# Mutating a nanobody against a DUF2019 domain-containing protein

The target is a DUF2019 domain-containing protein from Bacteroidota.

Target sequence: MTKRLEISRTEIEEKFLQHSVQHGVLYVNGDYKKANKLHKELHNLYNHAKEQREEELFSEMLDNPDEYVKLWAAIFTLKSKPDIAENILKKLSTNSKVKMTASATLHLWKEGKLELLL

Starting nanobody, the binder, numbered sequentially along its chain: QVQLVESGGGLVQVGGSLRLSCVVSGSIDIILSMGWYRQAPGKRREMVADIGYLGKIKYAGSVKGRFTISRDNAKKTSYLQMNNVKPEDTGVYYCRLLSKGSYWGQGTQVTVSS

Here is the predicted structure of the unmutated complex.
Amino acid sequence: MTKRLEISRTEIEEKFLQHSVQHGVLYVNGDYKKANKLHKELHNLYNHAKEQREEELFSEMLDNPDEYVKLWAAIFTLKSKPDIAENILKKLSTNSKVKMTASATLHLWKEGKLELLL
Amino acid sequence: QVQLVESGGGLVQVGGSLRLSCVVSGSIDIILSMGWYRQAPGKRREMVADIGYLGKIKYAGSVKGRFTISRDNAKKTSYLQMNNVKPEDTGVYYCRLLSKGSYWGQGTQVTVSS
Repeated sequence: MTKRLEISRTEIEEKFLQHSVQHGVLYVNGDYKKANKLHKELHNLYNHAKEQREEELFSEMLDNPDEYVKLWAAIFTLKSKPDIAENILKKLSTNSKVKMTASATLHLWKEGKLELLL
Repeated sequence: QVQLVESGGGLVQVGGSLRLSCVVSGSIDIILSMGWYRQAPGKRREMVADIGYLGKIKYAGSVKGRFTISRDNAKKTSYLQMNNVKPEDTGVYYCRLLSKGSYWGQGTQVTVSS
């Protein structure tokens, strides 16, 4: 059985912060080709954190002042801490630069379709 | 009321290029995806290209590498760039916006001639 290479919690955190902001800027600007590549990278970081039992790092990021970081942190926290993540997404959906995406995330989560689209 | 209006269809020679546009008017509170579908004579409507949640892009296998989907958020417009068109690309092309339900344009005809 091939053992998967571990990446450090610090590296996961650094890449998450960088990619969530970069994805946010690209998505808002309509550069969906580049945004999609970062979406795949973020998905991979999420899976690495889960495999290494370090997904708590995402809930720790819910207090980050950057709205793109808050959005992705909430998305990745929904399954483990739904009440807290839903509250963050509700706030983002009313008055933020990510309000359309936060609203879509809440809708997909309530419909049970979010994991199919990550 | 939300409306989608396609334009840019017409006659194009095999190997040629065509650019379709879809303008969205009205207010929409949630966008889950925007994409293009097509229906050839005697066939079912099929997905051609889609920009989905968080920017995920999908293409039908038959158009991958030849067609490119894009959006201009300021103009509320989606585009389908069709390159190296083939006879099997002939059909009516529909713009789709997925919100809580689907919104469709009335379609624009693309005819590929040899």

The structures and binding effects described here may be plausible, but all are computed and none has been measured.

## Round 1: isoleucine 51 to methionine

The starting binder is our reference. Its Ile51, in CDR2, rests against the target's Tyr32. With methionine there, the complex is likely about as tight as before, so the reference stands.

Met51 keeps that contact, suggesting that either medium-sized hydrophobic side chain will do. Nearby, the binder's Gly55 gains a backbone hydrogen bond to target Asn36, while its Leu54 loses one to target His23.

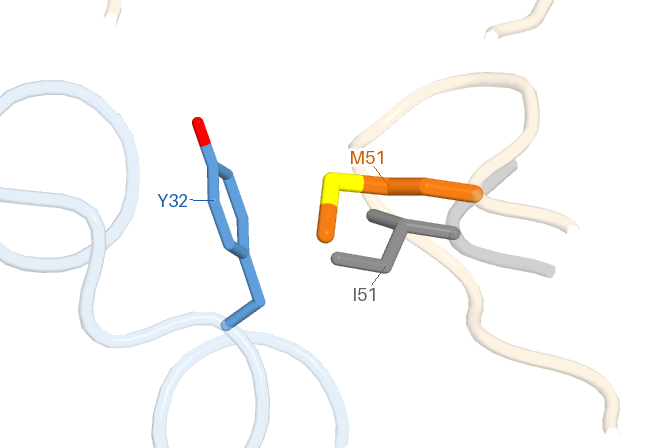
Isoleucine 51 to methionine beside target Tyr32, with the old side chain in gray, the new one in orange and the target's residues in blue. Each close-up shows one of several predicted models, with close polar atoms joined by dashes; the text goes by what most predictions agree on, which may be fewer bonds.

## Round 2: leucine 54 to tyrosine

The binder's Leu54, in CDR2, nestles among the target's His23, His39, Trp72 and Ile75, and its backbone hydrogen-bonds to His23. It would seem that tyrosine leaves affinity far lower, and the mutation is dropped.

The variant has no reliable predicted pose. A rigid aromatic ring may simply not fit a space that suits leucine.

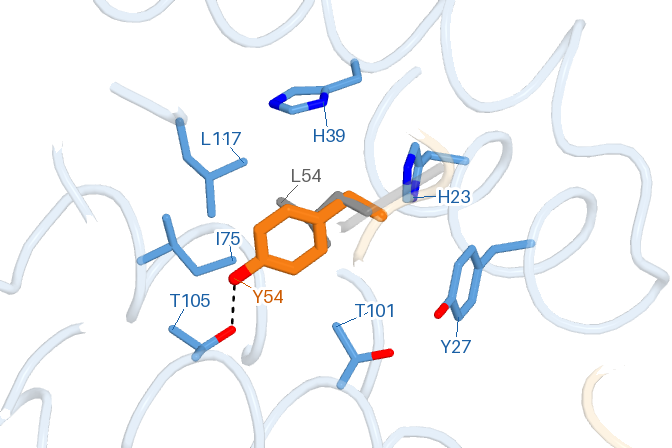
Leucine 54 to tyrosine, with target residues including His23, His39 and Ile75.

## Round 3: isoleucine 31 to phenylalanine

In CDR1, the binder's Ile31 only grazes the target's Met100 and Ala104. Carrying phenylalanine instead, the binder is probably much weaker than the reference, so isoleucine stays.

No convincing complex emerges, and such faint contacts do not explain so large a drop. Perhaps isoleucine helps shape the loop.

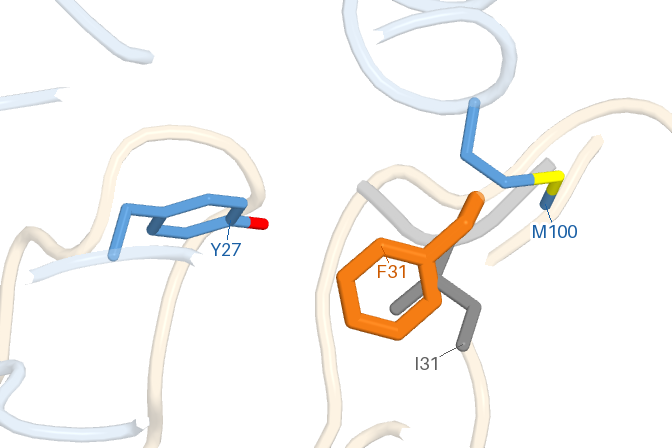
Isoleucine 31 to phenylalanine, with target Tyr27 and Met100.

## Round 4: leucine 54 to isoleucine

This mutation swaps the binder's Leu54, which lies against target His23, His39, Trp72 and Ile75, for its isomer. It is predicted to weaken binding sharply and is discarded.

The variant's placement on the target is uncertain. Isoleucine matches leucine in size and greasiness but branches closer to the backbone, so the site appears sensitive to shape itself.

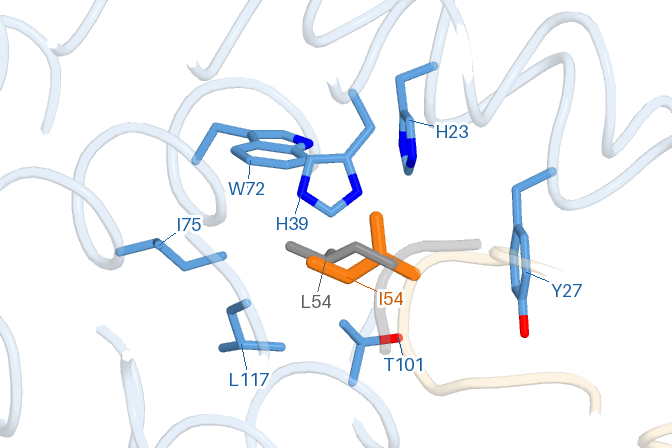
Leucine 54 to isoleucine, with target residues including His23, His39, Trp72 and Ile75.

## Round 5: leucine 32 to isoleucine

The binder's Leu32, in CDR1, touches Ala104, His107 and Leu108 along a target helix. With isoleucine in its place, predicted affinity increases, and this variant becomes the reference.

Ile32 touches only Leu108, and the binder's Tyr53 loses its contact with target Ala104. These losses do not account for an improvement, though the earlier branching might favor a useful loop conformation.

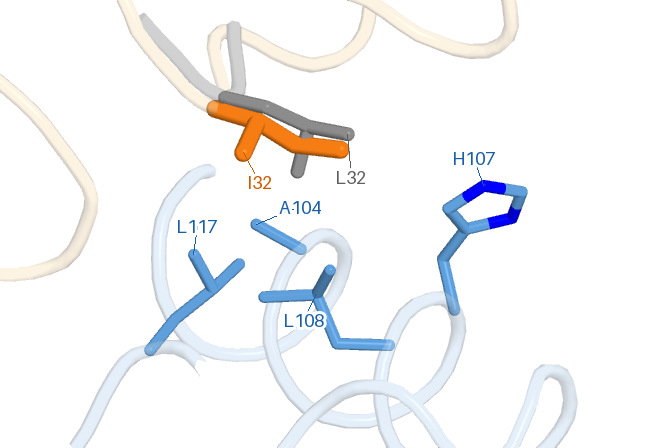
Leucine 32 to isoleucine, with target Ala104, His107, Leu108 and Leu117.

## Round 6: tyrosine 53 to leucine

The binder's Tyr53, in CDR2, hydrogen-bonds to the target's Thr105 and lies against that residue, Leu108, Leu114, Leu117 and Leu118. Where leucine replaces it, expected affinity slips, so tyrosine stays.

Leu53 contacts target Thr101, Ala104 and Leu117, without the hydrogen bond. The binder's Leu54 also picks up Thr101, while its framework Arg71 loses a hydrogen bond to target Tyr32. Leucine suits a greasy patch, but probably lacks the reach and polar tip this one favors.

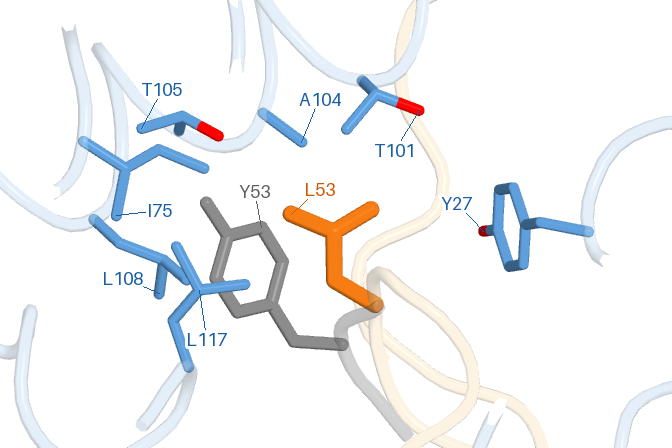
Tyrosine 53 to leucine, with target residues including Thr101, Ala104, Thr105 and Leu117.

## Round 7: isoleucine 57 to glutamate

In CDR2, the binder's Ile57 leans on the target's Tyr32 and Asn36, with a backbone hydrogen bond to the latter. The complex bearing glutamate is likely far looser than the reference complex, and the mutation is set aside.

There is no trustworthy pose to inspect. Although target Lys33 is nearby, a negative charge seems a poor substitute for hydrophobic contact with the Tyr32 ring.

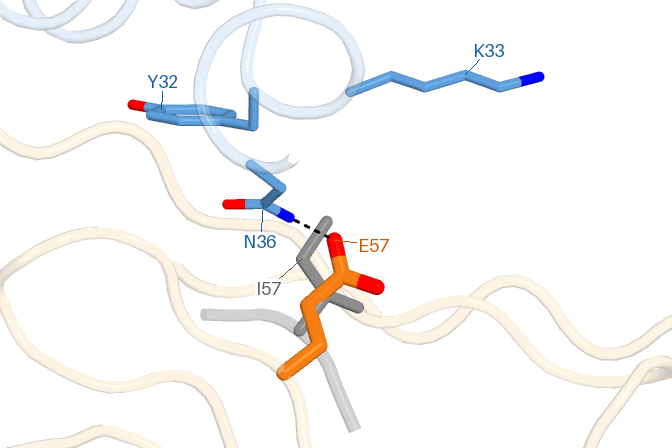
Isoleucine 57 to glutamate, with target Tyr32, Lys33 and Asn36.

## Round 8: aspartate 29 to tryptophan

The binder's Asp29, in CDR1, just brushes the target's Met100. Tryptophan here would seem to leave affinity much lower, so the reference is unchanged.

The prediction settles on no clear binding mode, and the old contact offers little explanation. Replacing a small, charged residue with a bulky aromatic one could disturb the loop.

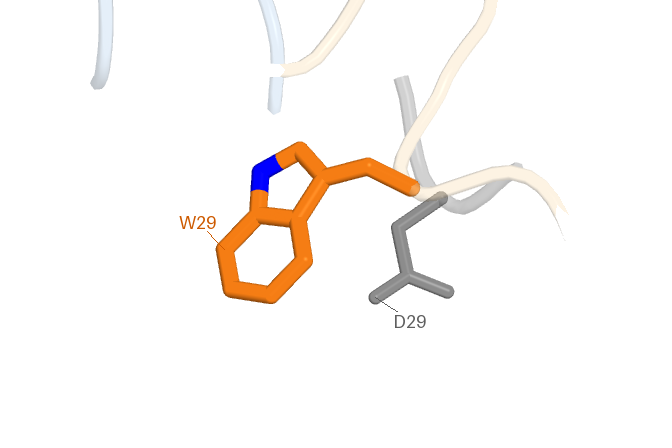
Aspartate 29 to tryptophan, laid onto the earlier design's pose, with no target residue close enough to be drawn.

## Round 9: isoleucine 31 to phenylalanine, alongside Ile32

Phenylalanine returns, now in a reference that carries Ile32 and whose Ile31 sits against target Met100. The resulting binder is probably far weaker than the reference and is not kept.

Once more, no dependable pose appears. The same result with either neighbor suggests that the difficulty lies at position 31 itself.

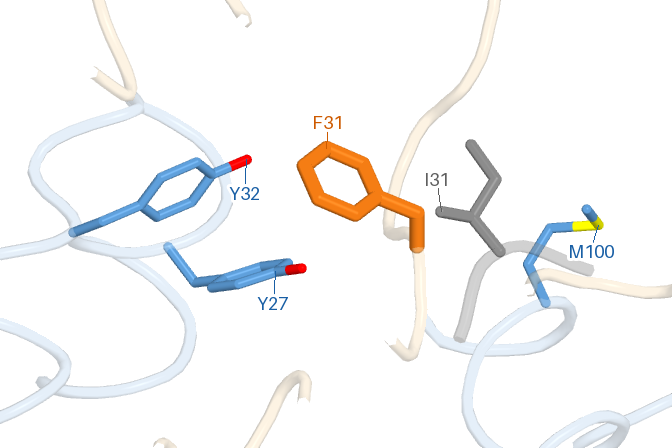
Isoleucine 31 to phenylalanine, with target Tyr27, Tyr32 and Met100.

## Round 10: leucine 54 to lysine

In this reference, the binder's Leu54 contacts target His23, Trp72 and Ile75 and keeps its backbone hydrogen bond to His23. Lysine greatly weakens binding in the prediction, so leucine remains.

The variant cannot be placed with confidence. Lysine lacks leucine's branched shape, and sheltering its charge among aromatic and hydrophobic residues would probably be costly.

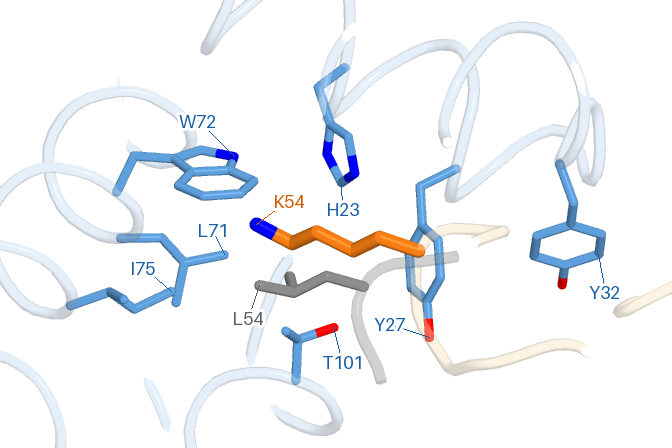
Leucine 54 to lysine, laid onto the earlier design's pose, with target residues including His23, Trp72 and Ile75.

## Round 11: isoleucine 51 to tryptophan

Here the binder's Ile51, which touches target Tyr32, becomes the largest aromatic residue. Computed affinity decreases relative to the reference, and the mutation is left behind.

Trp51 contacts the target's Gly30 instead. The binder's Arg71 loses both its packing and its hydrogen bond with Tyr32, and its Ile57 stops packing against target Asn36, although its Tyr53 regains target Ala104. Since methionine is tolerated, tryptophan's bulk is the likely problem.

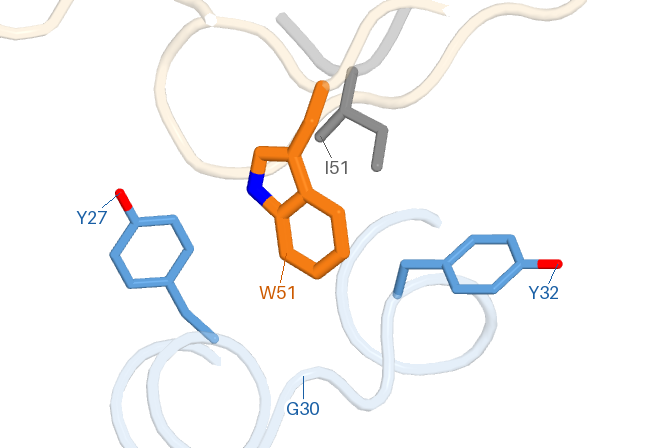
Isoleucine 51 to tryptophan, with target Tyr27, Gly30 and Tyr32.

## Round 12: glycine 55 to leucine

The binder's Gly55, in CDR2, makes only glancing contact with the target's Tyr27, Tyr32 and Asn36. Where leucine is introduced, predicted affinity falls, so glycine stays.

Leu55 does pack against both tyrosines, and the binder's Tyr53 picks up target Ala104. But the binder also loses contacts from Ile51 to target Tyr32 and from Tyr53 to target Leu118, along with Leu54's backbone hydrogen bond to target His23. The added side chain seems to unseat its neighbors.

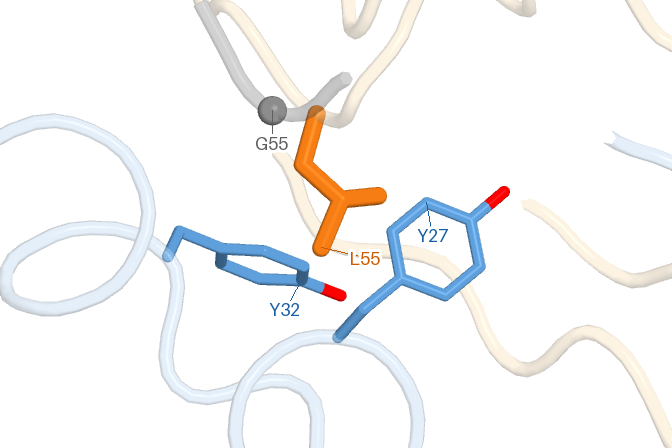
Glycine 55 to leucine, with target Tyr27 and Tyr32.

## Round 13: tyrosine 53 to asparagine

This round puts a small polar residue in place of the binder's Tyr53, which hydrogen-bonds to target Thr105 and covers the neighboring leucines. The complex is likely much looser than with the reference, and the mutation goes no further.

No credible pose is found. Asparagine can form hydrogen bonds, but is presumably too short and polar for this patch. Leucine's milder penalty suggests that hydrophobic bulk matters here.

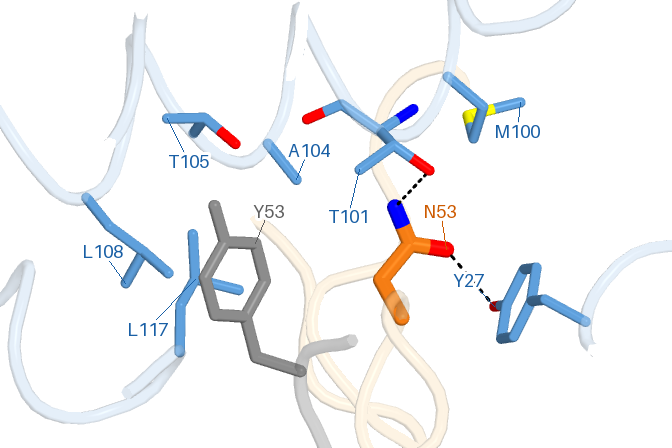
Tyrosine 53 to asparagine, with target residues including Thr105, Leu108 and Leu117.

## Round 14: isoleucine 57 to leucine

The binder's Ile57 rests on target Tyr32 and Asn36, its backbone hydrogen-bonded to Asn36. It would seem that leucine leaves affinity higher, and this variant, which also carries Ile32, becomes the reference.

Leu57 keeps the hydrogen bond and the Tyr32 contact, and packs against target Lys33 in place of Asn36. Unlike glutamate, it preserves a hydrophobic surface, and its shape may better suit the ring and the lysine's hydrocarbon stem.

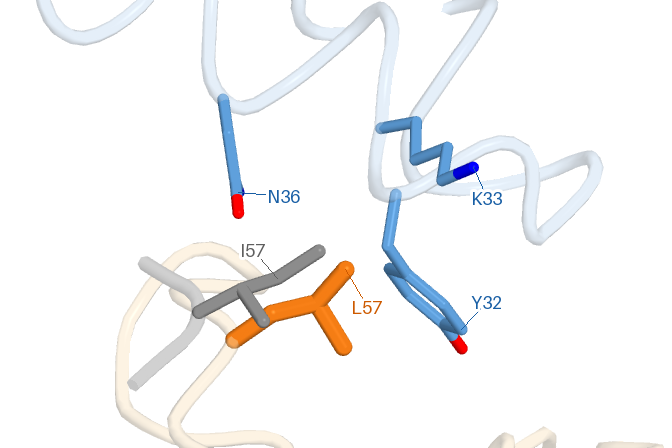
Isoleucine 57 to leucine, with target Tyr32, Lys33 and Asn36.

## Round 15: isoleucine 30 to leucine

The binder's Ile30, in CDR1, lies along the target's Ser103, Ala104 and His107. Carrying leucine there, the binder is probably stronger than the reference, and it takes over that role, with Ile32 and Leu57 retained.

Leu30 touches the same residues, so the contacts alone do not explain the gain. It may settle more comfortably against the helix.

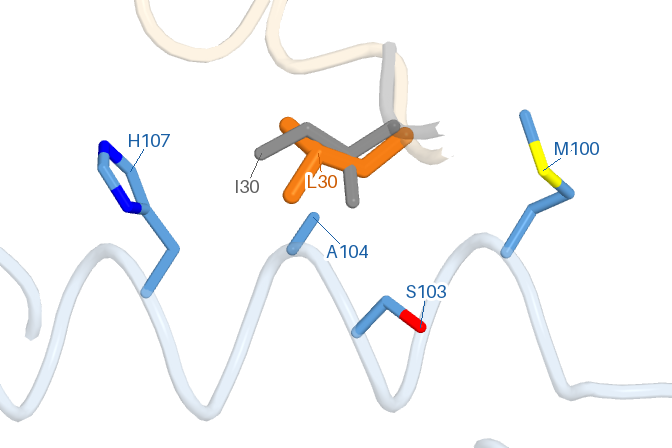
Isoleucine 30 to leucine, with target Met100, Ser103, Ala104 and His107.

## Round 16: glycine 55 to tryptophan

In the current reference, the binder's Gly55 makes a backbone hydrogen bond to target Asn36. Tryptophan is predicted to weaken binding severely and is not adopted.

Trp55 reaches the target's Tyr27, Gly30 and Tyr32, but the backbone bonds from binder positions 55 and 57 to Asn36 disappear. The binder's Leu54 stops packing on target His23 and gains a backbone bond to target His39. As with leucine, the loop probably needs glycine's compactness or flexibility more than extra contact.

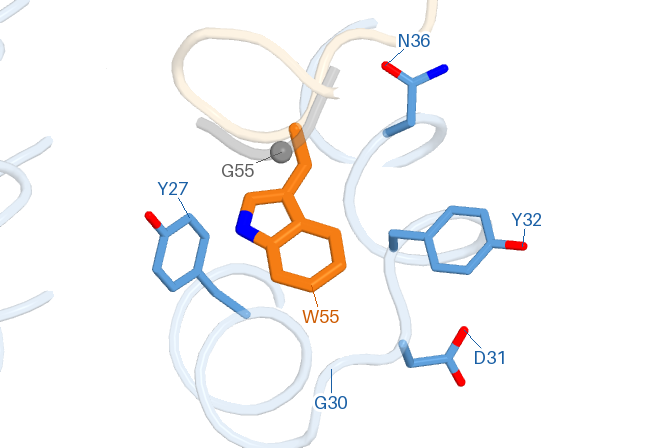
Glycine 55 to tryptophan, with target residues including Tyr27, Gly30, Tyr32 and Asn36.

## Round 17: tyrosine 53 to glycine

The binder's Tyr53 now spans target Ala104, Thr105, Leu108, Leu114 and Leu117, still hydrogen-bonding to Thr105. Following mutation to glycine, modelled affinity decreases steeply, so the reference holds.

Gly53 makes backbone hydrogen bonds to target Tyr27 and Thr101. The binder's Leu54 picks up target Thr101 and Leu117, while its Gly55 loses the bond to target Asn36. The new contacts apparently cannot replace the ring's coverage of the hydrophobic patch.

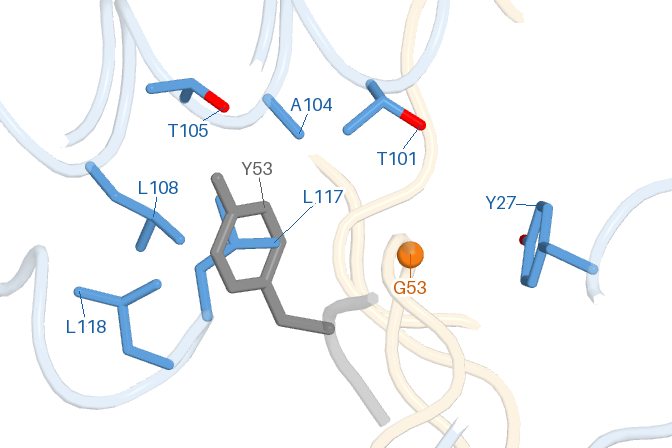
Tyrosine 53 to glycine, with target residues including Tyr27, Thr101, Thr105 and Leu108.

## Round 18: leucine 54 to aspartate

The binder's Leu54 sits against target His23, His39 and Trp72, with its backbone bonded to His23. Where aspartate is substituted, expected affinity drops a long way, and the mutation is dropped too.

Asp54 touches and hydrogen-bonds to His39, but the pose shifts. The binder's Tyr53 loses its hydrogen bond to target Thr105 and its hold on target Leu114 and Leu117. Taken with the other substitutions here, this suggests that leucine's shape and hydrophobicity together anchor the loop.

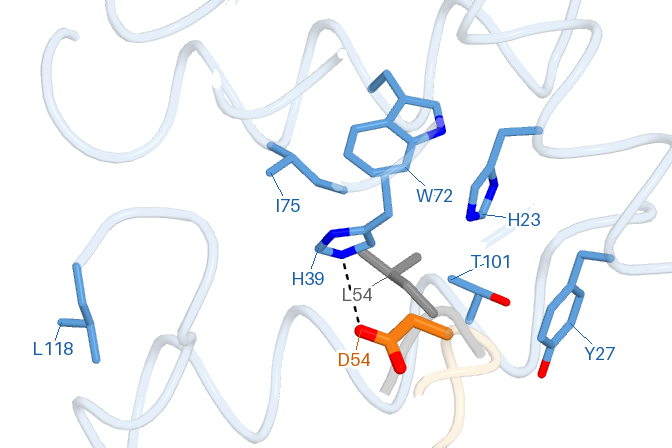
Leucine 54 to aspartate, with target residues including His23, His39 and Trp72.

## Round 19: isoleucine 31 to methionine

The binder's Ile31 contacts target Met100. With methionine in its place, the complex is likely far looser than with the reference, so isoleucine is retained.

Met31 still touches Met100, but CDR2 rearranges. The binder's Tyr53 trades its Thr105 hydrogen bond and Leu114 contact for a backbone bond to target Tyr27 and packing on target Thr101. Its Leu54 also meets Thr101, and its Gly55 loses the bond to target Asn36. Since phenylalanine also fares badly, Ile31's compact, branched shape may help position the loops.

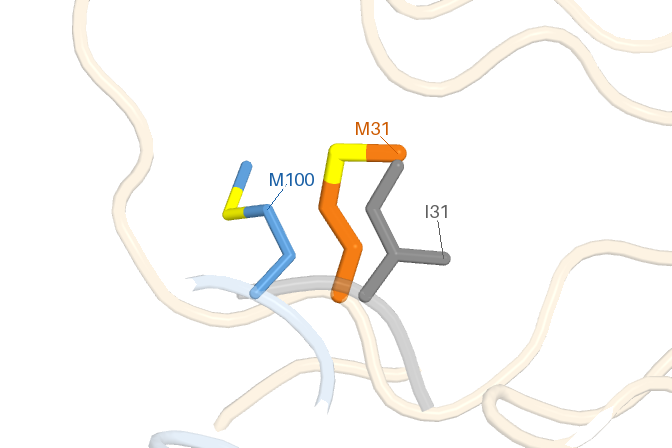
Isoleucine 31 to methionine, with target Met100.

## The resulting design

The best design overall comes from round 15 and combines leucine 32 to isoleucine, isoleucine 57 to leucine and isoleucine 30 to leucine. It is predicted to bind far better than the starting nanobody, with a confidently modelled interface.

Final sequence: QVQLVESGGGLVQVGGSLRLSCVVSGSIDLIISMGWYRQAPGKRREMVADIGYLGKLKYAGSVKGRFTISRDNAKKTSYLQMNNVKPEDTGVYYCRLLSKGSYWGQGTQVTVSS

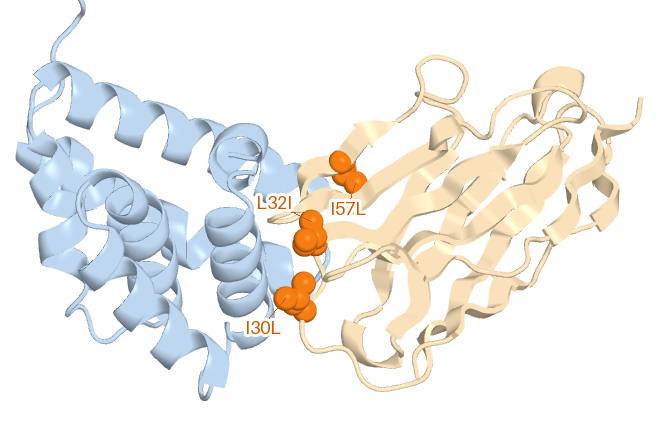
The whole final complex, with the target in pale blue, the binder in pale orange and the side chains that differ from the start as orange spheres.

## What this target wants from a binder

The predictions favor an interface carried mainly by CDR2 on a largely helical surface. Binder position 53 wants tyrosine, whose ring covers target Leu108, Leu114 and Leu117 while it hydrogen-bonds to Thr105. Position 54 wants leucine against target His23, His39 and Trp72, and even isoleucine is a poor substitute. Glycine at 55 and leucine at 57 offer backbone hydrogen bonds to target Asn36. Around target Tyr32, the binder's Leu57 is joined by framework Arg71 and a medium-sized hydrophobic residue at 51, either isoleucine or methionine.

In CDR1, the favored residues are Leu30 against target Ser103, Ala104 and His107, Ile31 against target Met100, and Ile32 against target Leu108. The binder's Lys56 also touches target His39 and hydrogen-bonds to the backbone of target Leu117 and Leu118, while its Lys100, in CDR3, meets target His107. Neither lysine is tested by mutation.

The predictions argue against large aromatic residues at binder positions 29, 31, 51, 54 and 55, methionine at 31, leucine at 55, charge at 54, glutamate at 57 and smaller side chains at 53. Every predicted gain comes from exchanging leucine and isoleucine, which suggests that this target rewards refining hydrophobic shape while leaving Tyr53, Leu54 and Gly55 of the binder undisturbed.